The binder covers a patch of an Actinomycetes ester cyclase where loops run beside a short strand and parts of helices. This surface mixes nonpolar side chains, exposed backbone and several charged residues.

Target sequence: MKDLSWAKAYIETFASGSSGVLAHWADRDDIVHEDPVLGQRSTKRSDVAATFDIYANSDRTNGVGIHTFRADEFFGDERCGVTHWTWVAEDCAEFLGMPTNGKTLTTTGVSVDIFDEQGLIVRELAYWDAVGIAEQLGLPLKKPAQSW

The binder is a nanobody, which starts as: QVQLVESGGGLVQTGGSLRLSCAASGRTLSGYAMGWFRQAPGKEREFVSSINWIGDNTFYANSVKGRFTISRDNAKNTVYLQMNSLKAEDTAVYYCAAQPQFYGVQMDPDLPQYWGQGTQVTVSS

Predicted complex (target, then binder):
């Protein structure tokens, strides 16, 4: 059954590393993990796994940080679900190339998951508040593209 | 601290190929999008290509699509640009750039934190 308990169980696998995460993903050649904020699109299981590797870190001293996700809400069913989550990162030296200066970072986001007939993820799309992160880090915001 | 060093430039005839490399030293740039810009004499530096932090998403300027291929090897801390079917208008100094992945893979010249010193590519008839 796809509900908040499923979302919590999936998110808990992030701390266990790639094998735990990939247990929720279909073993197919047409999977997709997208994060438009990062300009990321992964279509291989190994690339999806690489995206989650940093969340398995438990060493507070190596600069990678301790990353925690909390599933706050879930909407959907056995075919499609949306998880609203909160993310916190502690003890990061850098976040995706940006120095943290020792700050604890937090943001919120949503992940849309499409499931196959076995309830495994075939597609996940993530959106999150990058502006909030930029503000926490004191960074200038990227100028919006002007299409007209 | 961090140094980006391009290599592989040179003189080549129209229709020929070159492979550029950009090696990073000082530390691993696994949290960065990597890319290439180029600048011809008297012109502004222009975007050529970029690749995201894990190597699974790439972008190309329209003028090079289908001819150039970007790739990266994070174990070697190196990014590559395979340049095929070269034209006279590809003549330029090519610069490697590292942009924090936080800003995404599409590069604005103001966002890269590190730049190489450039390598000359000359395409002659």
């Amino acid at each position: 059954m796809k509900d908040l308990s499923w979302a919590k169980a999936y998110i808990e696998t992030f701390a266990s590393g790639s094998s735990g995460v990939l247990a929720h993903w279909a073993d197919r050649d047409d999977i997709v993990h997208e994060d438009p904020v990062l300009g990321q699109r992964s279509t291989k299981r190994s690339d999806v796994a690489a995206t989650f590797d940093i969340y398995a870190n438990s060493d507070r001293t190596n600069g990678v940080g301790i990353h925690t996700f909390r599933a706050d809400e879930f909407f959907g069913d056995e075919r499609c679900g949306v998880t609203h989550w909160t993310w916190v990162a502690e003890d990061c030296a850098e976040f995706l190339g940006m120095p943290t200066n020792g700050k604890t970072l937090t943001t919120t986001g949503v992940s849309v998951d499409i499931f196959d007939e076995q309830g495994l993820i075939v597609r996940e799309l993530a959106y999150w508040d990058a502006v909030g992160i930029a503000e926490q880090l004191g960074l200038p915001l990227k100028k919006p593209a002007q299409s007209w | 601290q961090v140094q980006l060093v391009e290599s592989g430039g040179g003189l080549v005839q129209t229709g020929g190929s070159l492979r550029l490399s950009c090696a990073a030293s000082g530390r691993t740039l696994s949290g960065y999008a990597m890319g290439w810009f180029r600048q011809a004499p008297g012109k502004e530096r222009e975007f050529v290509s970029s690749i995201n932090w894990i190597g699974d998403n790439t972008f190309y300027a329209n003028s090079v699509k289908g001819r150039f291929t970007i790739s990266r090897d994070n174990a070697k801390n190196t990014v590559y640009l395979q340049m095929n079917s070269l034209k006279a208008e590809d003549t330029a100094v090519y610069y490697c750039a590292a942009q924090p992945q936080f800003y995404g893979v599409q590069m604005d010249p103001d966002l890269p934190q590190y730049w190489g010193q450039g390598t000359q590519v000359t395409v002659s008839s």

Numbering is sequential along each chain and follows no antibody scheme. Every statement about binding rests on a predicted interface, so structures and outcomes alike are computed, not measured. Each design is compared with the parent sequence, the best one so far.

## Design 1: F102L

F102, in the binder's CDR3, lies among target F95, L96, M98, W128, A130, I133 and A134, and its backbone hydrogen-bonds to that of L96. With leucine here, predicted binding is weaker. Leucine loses F95, M98 and the backbone bond, and the nanobody shifts, breaking CDR1's links to target E94 and G97 while forming contacts elsewhere. The pocket probably needs the larger ring to fill it.

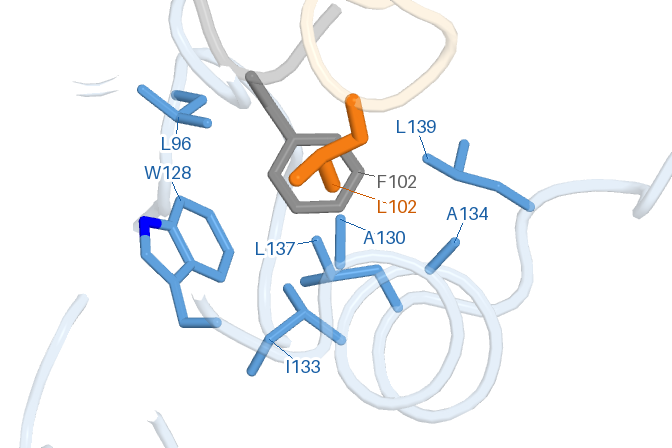
F102L near target L96, W128 and I133, with the old side chain gray, the new one orange and target residues blue. These views use one predicted model apiece and draw its polar contacts as dashes; the description keeps to bonds found in a majority of the models.

## Design 2: Y103W

The next binder residue, Y103, rests against target M98. The tryptophan variant is predicted to bind far more weakly. It cannot be placed reliably on the target, so there are no contacts to explain the loss.

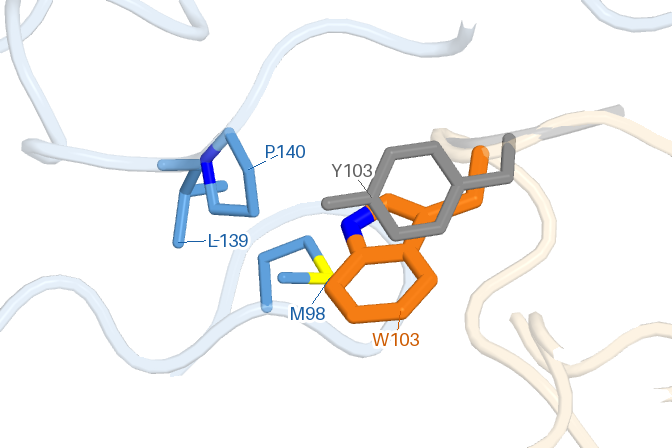
Y103W overlaid on the parent's pose, near target M98, L139 and P140.

## Design 3: I54H

Binder I54, in CDR2, touches D47 on a target helix. Histidine makes predicted binding much weaker, and no dependable pose emerges. A rigid, polar ring may fit here less readily than an aliphatic chain.

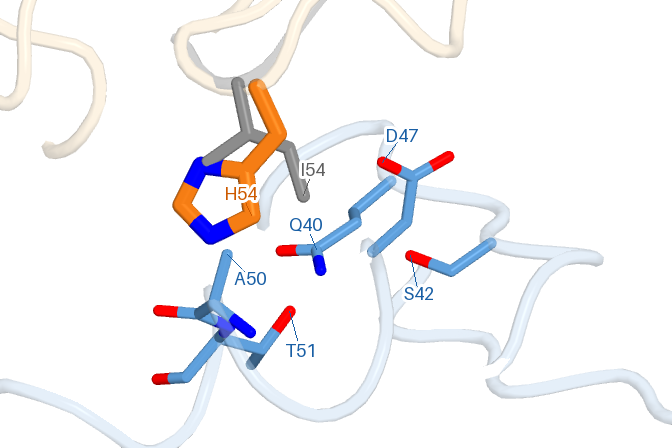
I54H overlaid on the parent's pose, near target D47, A50 and T51.

## Design 4: Y32L

In CDR1, Y32 lies against target G97 and hydrogen-bonds to its backbone. Predicted binding is far weaker with leucine, which only grazes target L96. The pose shifts, costing binder R27 its salt bridge to target E94 and binder W53 its hydrogen bond to target Q40. Tyrosine's ring and hydrogen bond likely help position the whole nanobody.

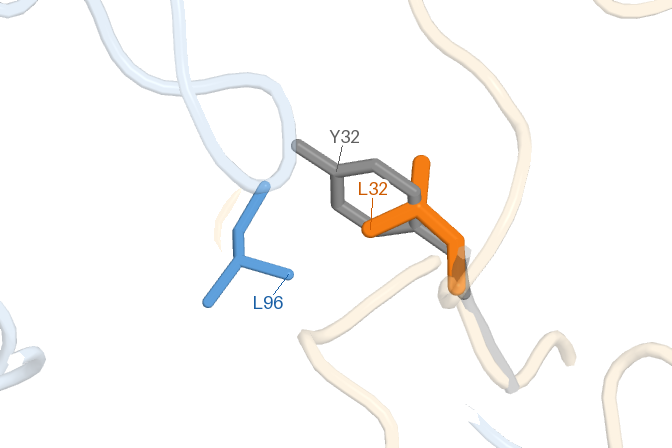
Y32L beside target L96, with the parent overlaid on the new pose.

## Design 5: G31Q

Binder G31, also in CDR1, only brushes target L96 and G97. The glutamine variant is predicted to bind more tightly and becomes the parent sequence. Q31 packs against target E94 and L96 and hydrogen-bonds to the backbone of L96 and G97, although binder I54 leaves target D47. The gain plausibly comes from engaging a loop that glycine has no side chain to reach.

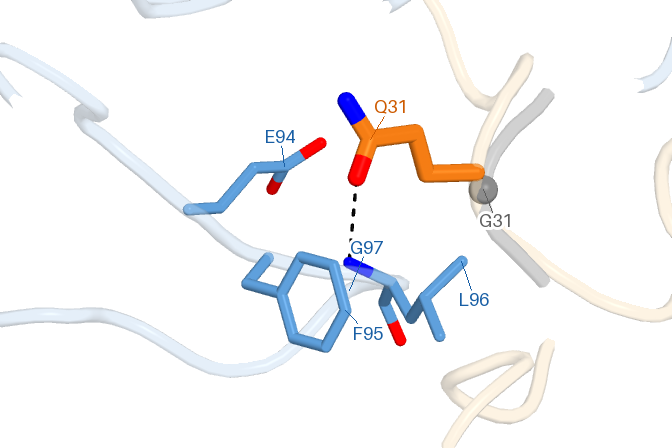
G31Q beside target E94, F95, L96 and G97.

## Design 6: Y32Q

With Q31 in place, glutamine replaces binder Y32, the partner of target G97. This design is predicted to bind much more weakly, and its placement is uncertain. Since neither a nonpolar nor a polar substitute serves, the position seems to need tyrosine's combination of ring and hydrogen bonding.

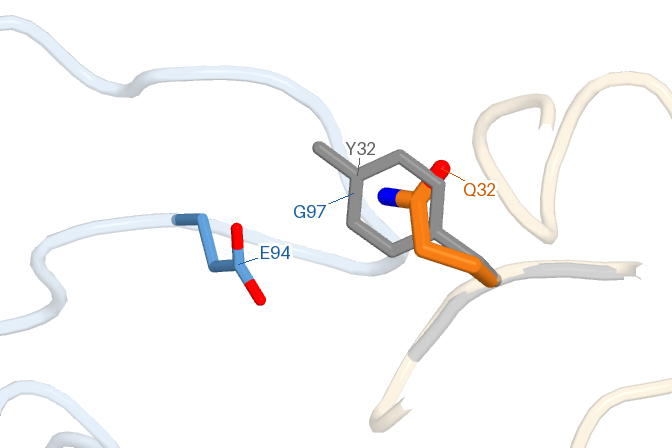
Y32Q overlaid on the parent's pose, near target E94 and G97.

## Design 7: D56N

D56 in CDR2 hydrogen-bonds to target S42 and lies against target D47, another acidic residue. Predicted binding is stronger with asparagine, and the mutation is carried forward. N56 keeps the S42 bond and adds bonds to target D47 and the R41 backbone. The likely reason is that an amide of nearly the same size removes charge repulsion and supplies a hydrogen-bond donor.

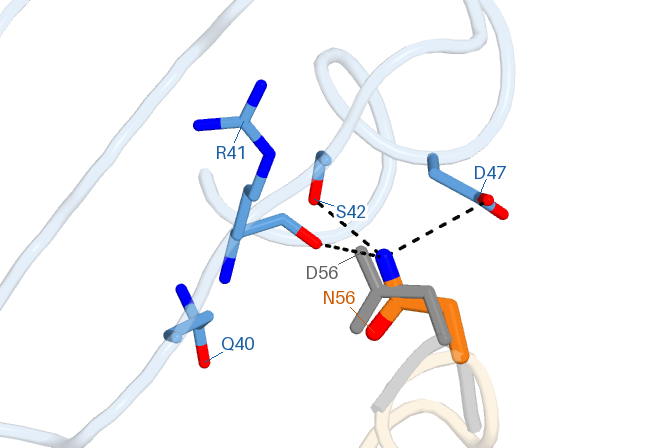
D56N among target R41, S42 and D47.

## Design 8: Y103W

Binder Y103, still against target M98, again becomes tryptophan, now alongside Q31 and N56. Predicted binding is about the same, so the parent sequence stays. W103 touches target M98 and L139, while binder Q31 loses its backbone-to-backbone bond with target G97. The contrast with Design 2 suggests that firmer CDR1 and CDR2 contacts let the interface accommodate the bigger ring.

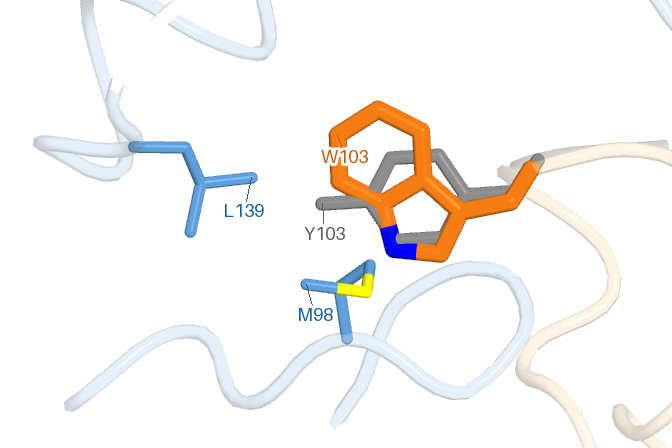
Y103W beside target M98 and L139.

## Design 9: L111Y

L111 in CDR3 leans on target K142. Tyrosine leaves predicted binding essentially unchanged and is not kept. The ring only skims target A145, which suggests that the lost K142 contact contributes little.

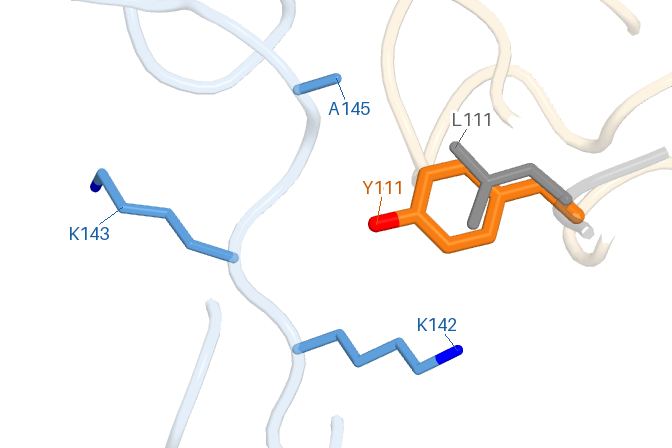
L111Y near target K142, K143 and A145.

## Design 10: Q113E

Binder Q113, late in CDR3, makes glancing contact with target G97. The glutamate variant is predicted to bind about as tightly as the parent sequence, which is retained. E113 has no lasting target contact, so its charge probably lies outside the working interface.

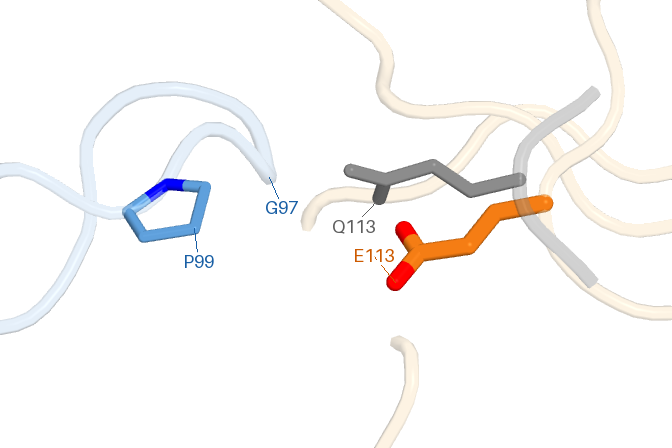
Q113E near target G97 and P99.

## Design 11: P100A, F102S and Q113N

In CDR3, P100 rests on target G97 and M98, F102 fills the nonpolar pocket, and Q113 grazes target G97. Together the mutations make predicted binding far weaker, with no trustworthy pose. Given Design 1, a small polar serine in the pocket is a natural suspect, but its effect cannot be separated from the others.

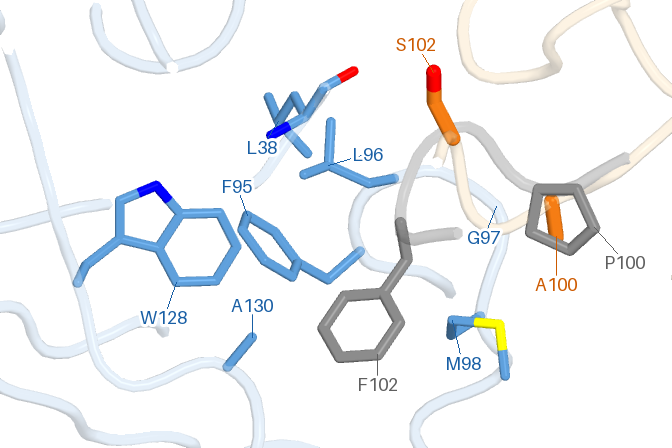
F102S and P100A overlaid on the parent's pose, near target L96, G97, M98 and W128.

## Design 12: Y103W, Q106L and L111Y

Binder Y103 touches target M98, binder L111 touches target K142, and binder Q106 has no consistent partner. The combination is predicted to bind more tightly, and all three mutations enter the parent sequence.

W103 now spans target M98, L139 and P144. Y111 packs against target K143 and P144 and hydrogen-bonds to the K143 backbone. Neither mutation helps alone, so the rings may cooperate around P144. Binder L106 makes no persistent target contact, but it could shape CDR3 and is never tested separately.

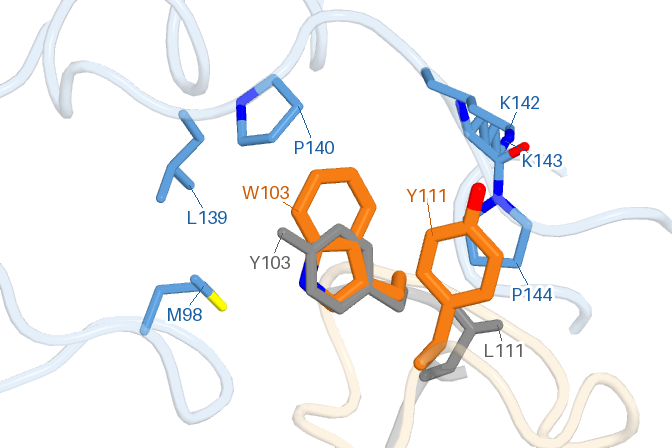
Y103W and L111Y beside target M98, L139, K143 and P144.

## Design 13: G104V

G104 in CDR3 lightly touches target V37 and L38. With valine, predicted binding is much weaker. V104 packs against both, but binder V105 loses target G39 and binder Y111 loses its bond to target K143. Glycine probably permits a loop shape that a branched side chain disturbs, so added local packing can cost more than it brings.

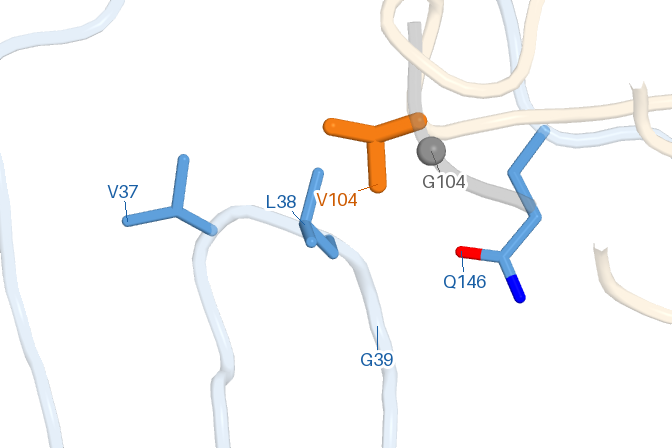
G104V beside target V37, L38 and G39.

## Design 14: N52T, N57Q and W103Q

In CDR2, N52 skims target Q40 and N57 hydrogen-bonds to the target R41 backbone. In CDR3, W103 covers target M98, L139 and P144. The triple mutant is predicted to bind far more weakly.

T52 remains marginal, and Q57 adds contacts with target G39 and Q40. Q103, however, retains only M98, and binder Q101 stops packing against target L96. Lost nonpolar contact may outweigh the new hydrogen bonds, though no mutation is isolated.

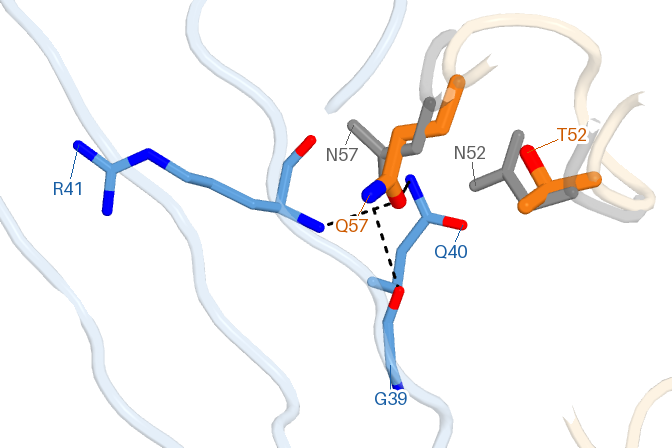
N57Q and N52T beside target G39, Q40 and R41.

## Design 15: Y111D

Binder Y111 lies along target K143 and P144 and bonds to the K143 backbone. Aspartate weakens predicted binding. D111 scarcely reaches target K142 and K143 and forms no salt bridge with either. In this parent sequence, the ring's reach and packing appear to matter more than an opposite charge near the lysines.

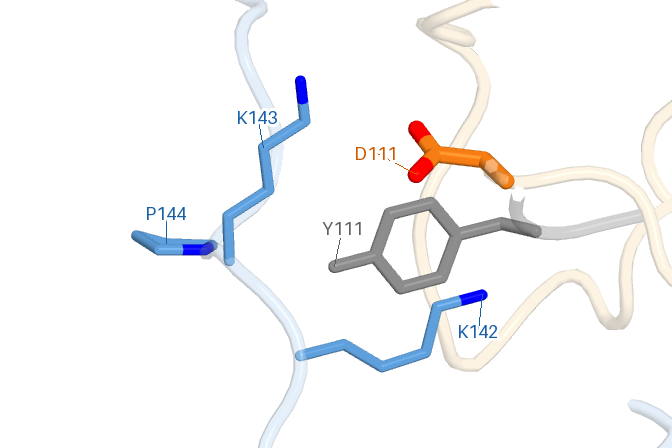
Y111D near target K142, K143 and P144.

## Design 16: I54M

Binder I54 now touches target A50. Methionine makes no appreciable difference to predicted binding, so isoleucine stays. M54 contacts target D47, A50 and T51, but the cost of ordering a flexible chain may offset the wider contact.

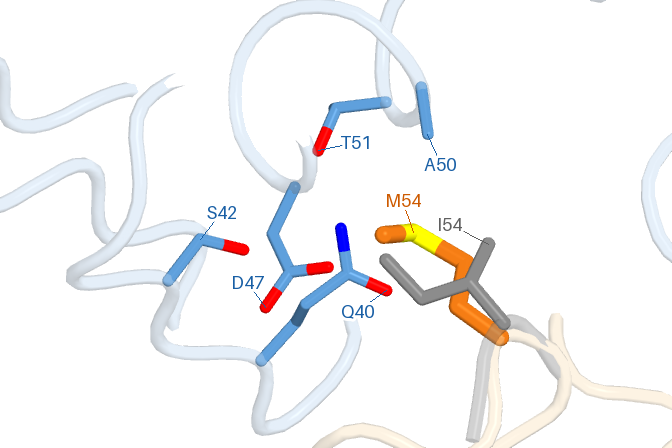
I54M beside target D47, A50 and T51.

## What the target wants from a binder

The best overall is Design 12, which carries G31Q, D56N, Y103W, Q106L and L111Y and is predicted to bind far more tightly than the starting nanobody.

Final sequence: QVQLVESGGGLVQTGGSLRLSCAASGRTLSQYAMGWFRQAPGKEREFVSSINWIGNNTFYANSVKGRFTISRDNAKNTVYLQMNSLKAEDTAVYYCAAQPQFWGVLMDPDYPQYWGQGTQVTVSS

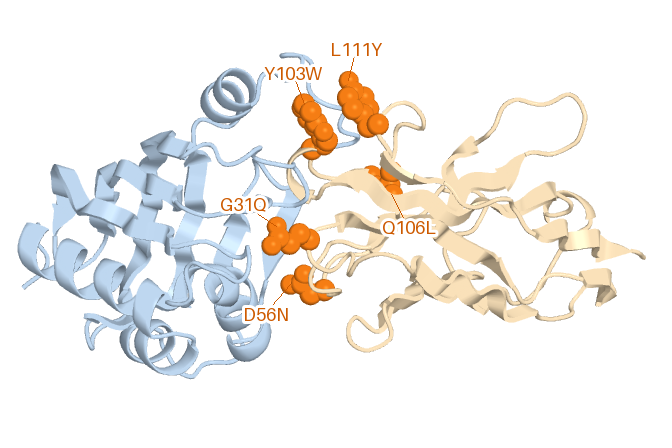
The final complex, with the target pale blue, the binder pale orange and side chains that differ from the start as orange spheres.

The predictions favor an interface built around the target loop from E94 to M98. Binder F102 fills the adjoining nonpolar pocket, binder Q31, Y32 and Q101 hydrogen-bond to the loop's backbone, and binder R27 pairs with E94. On one flank, they favor a neutral amide at binder position 56, beside target S42 and D47. On the other, they favor the aromatic binder residues W103 and Y111 around target P144, a benefit seen only together and with binder L106.

The predictions argue against replacing the rings at binder positions 32 and 102, and against histidine at 54, valine in place of G104, or aspartate at 56 or 111. They also favor judging each mutation in its context, since Y103W is damaging in one background, neutral in another and part of a gain in combination.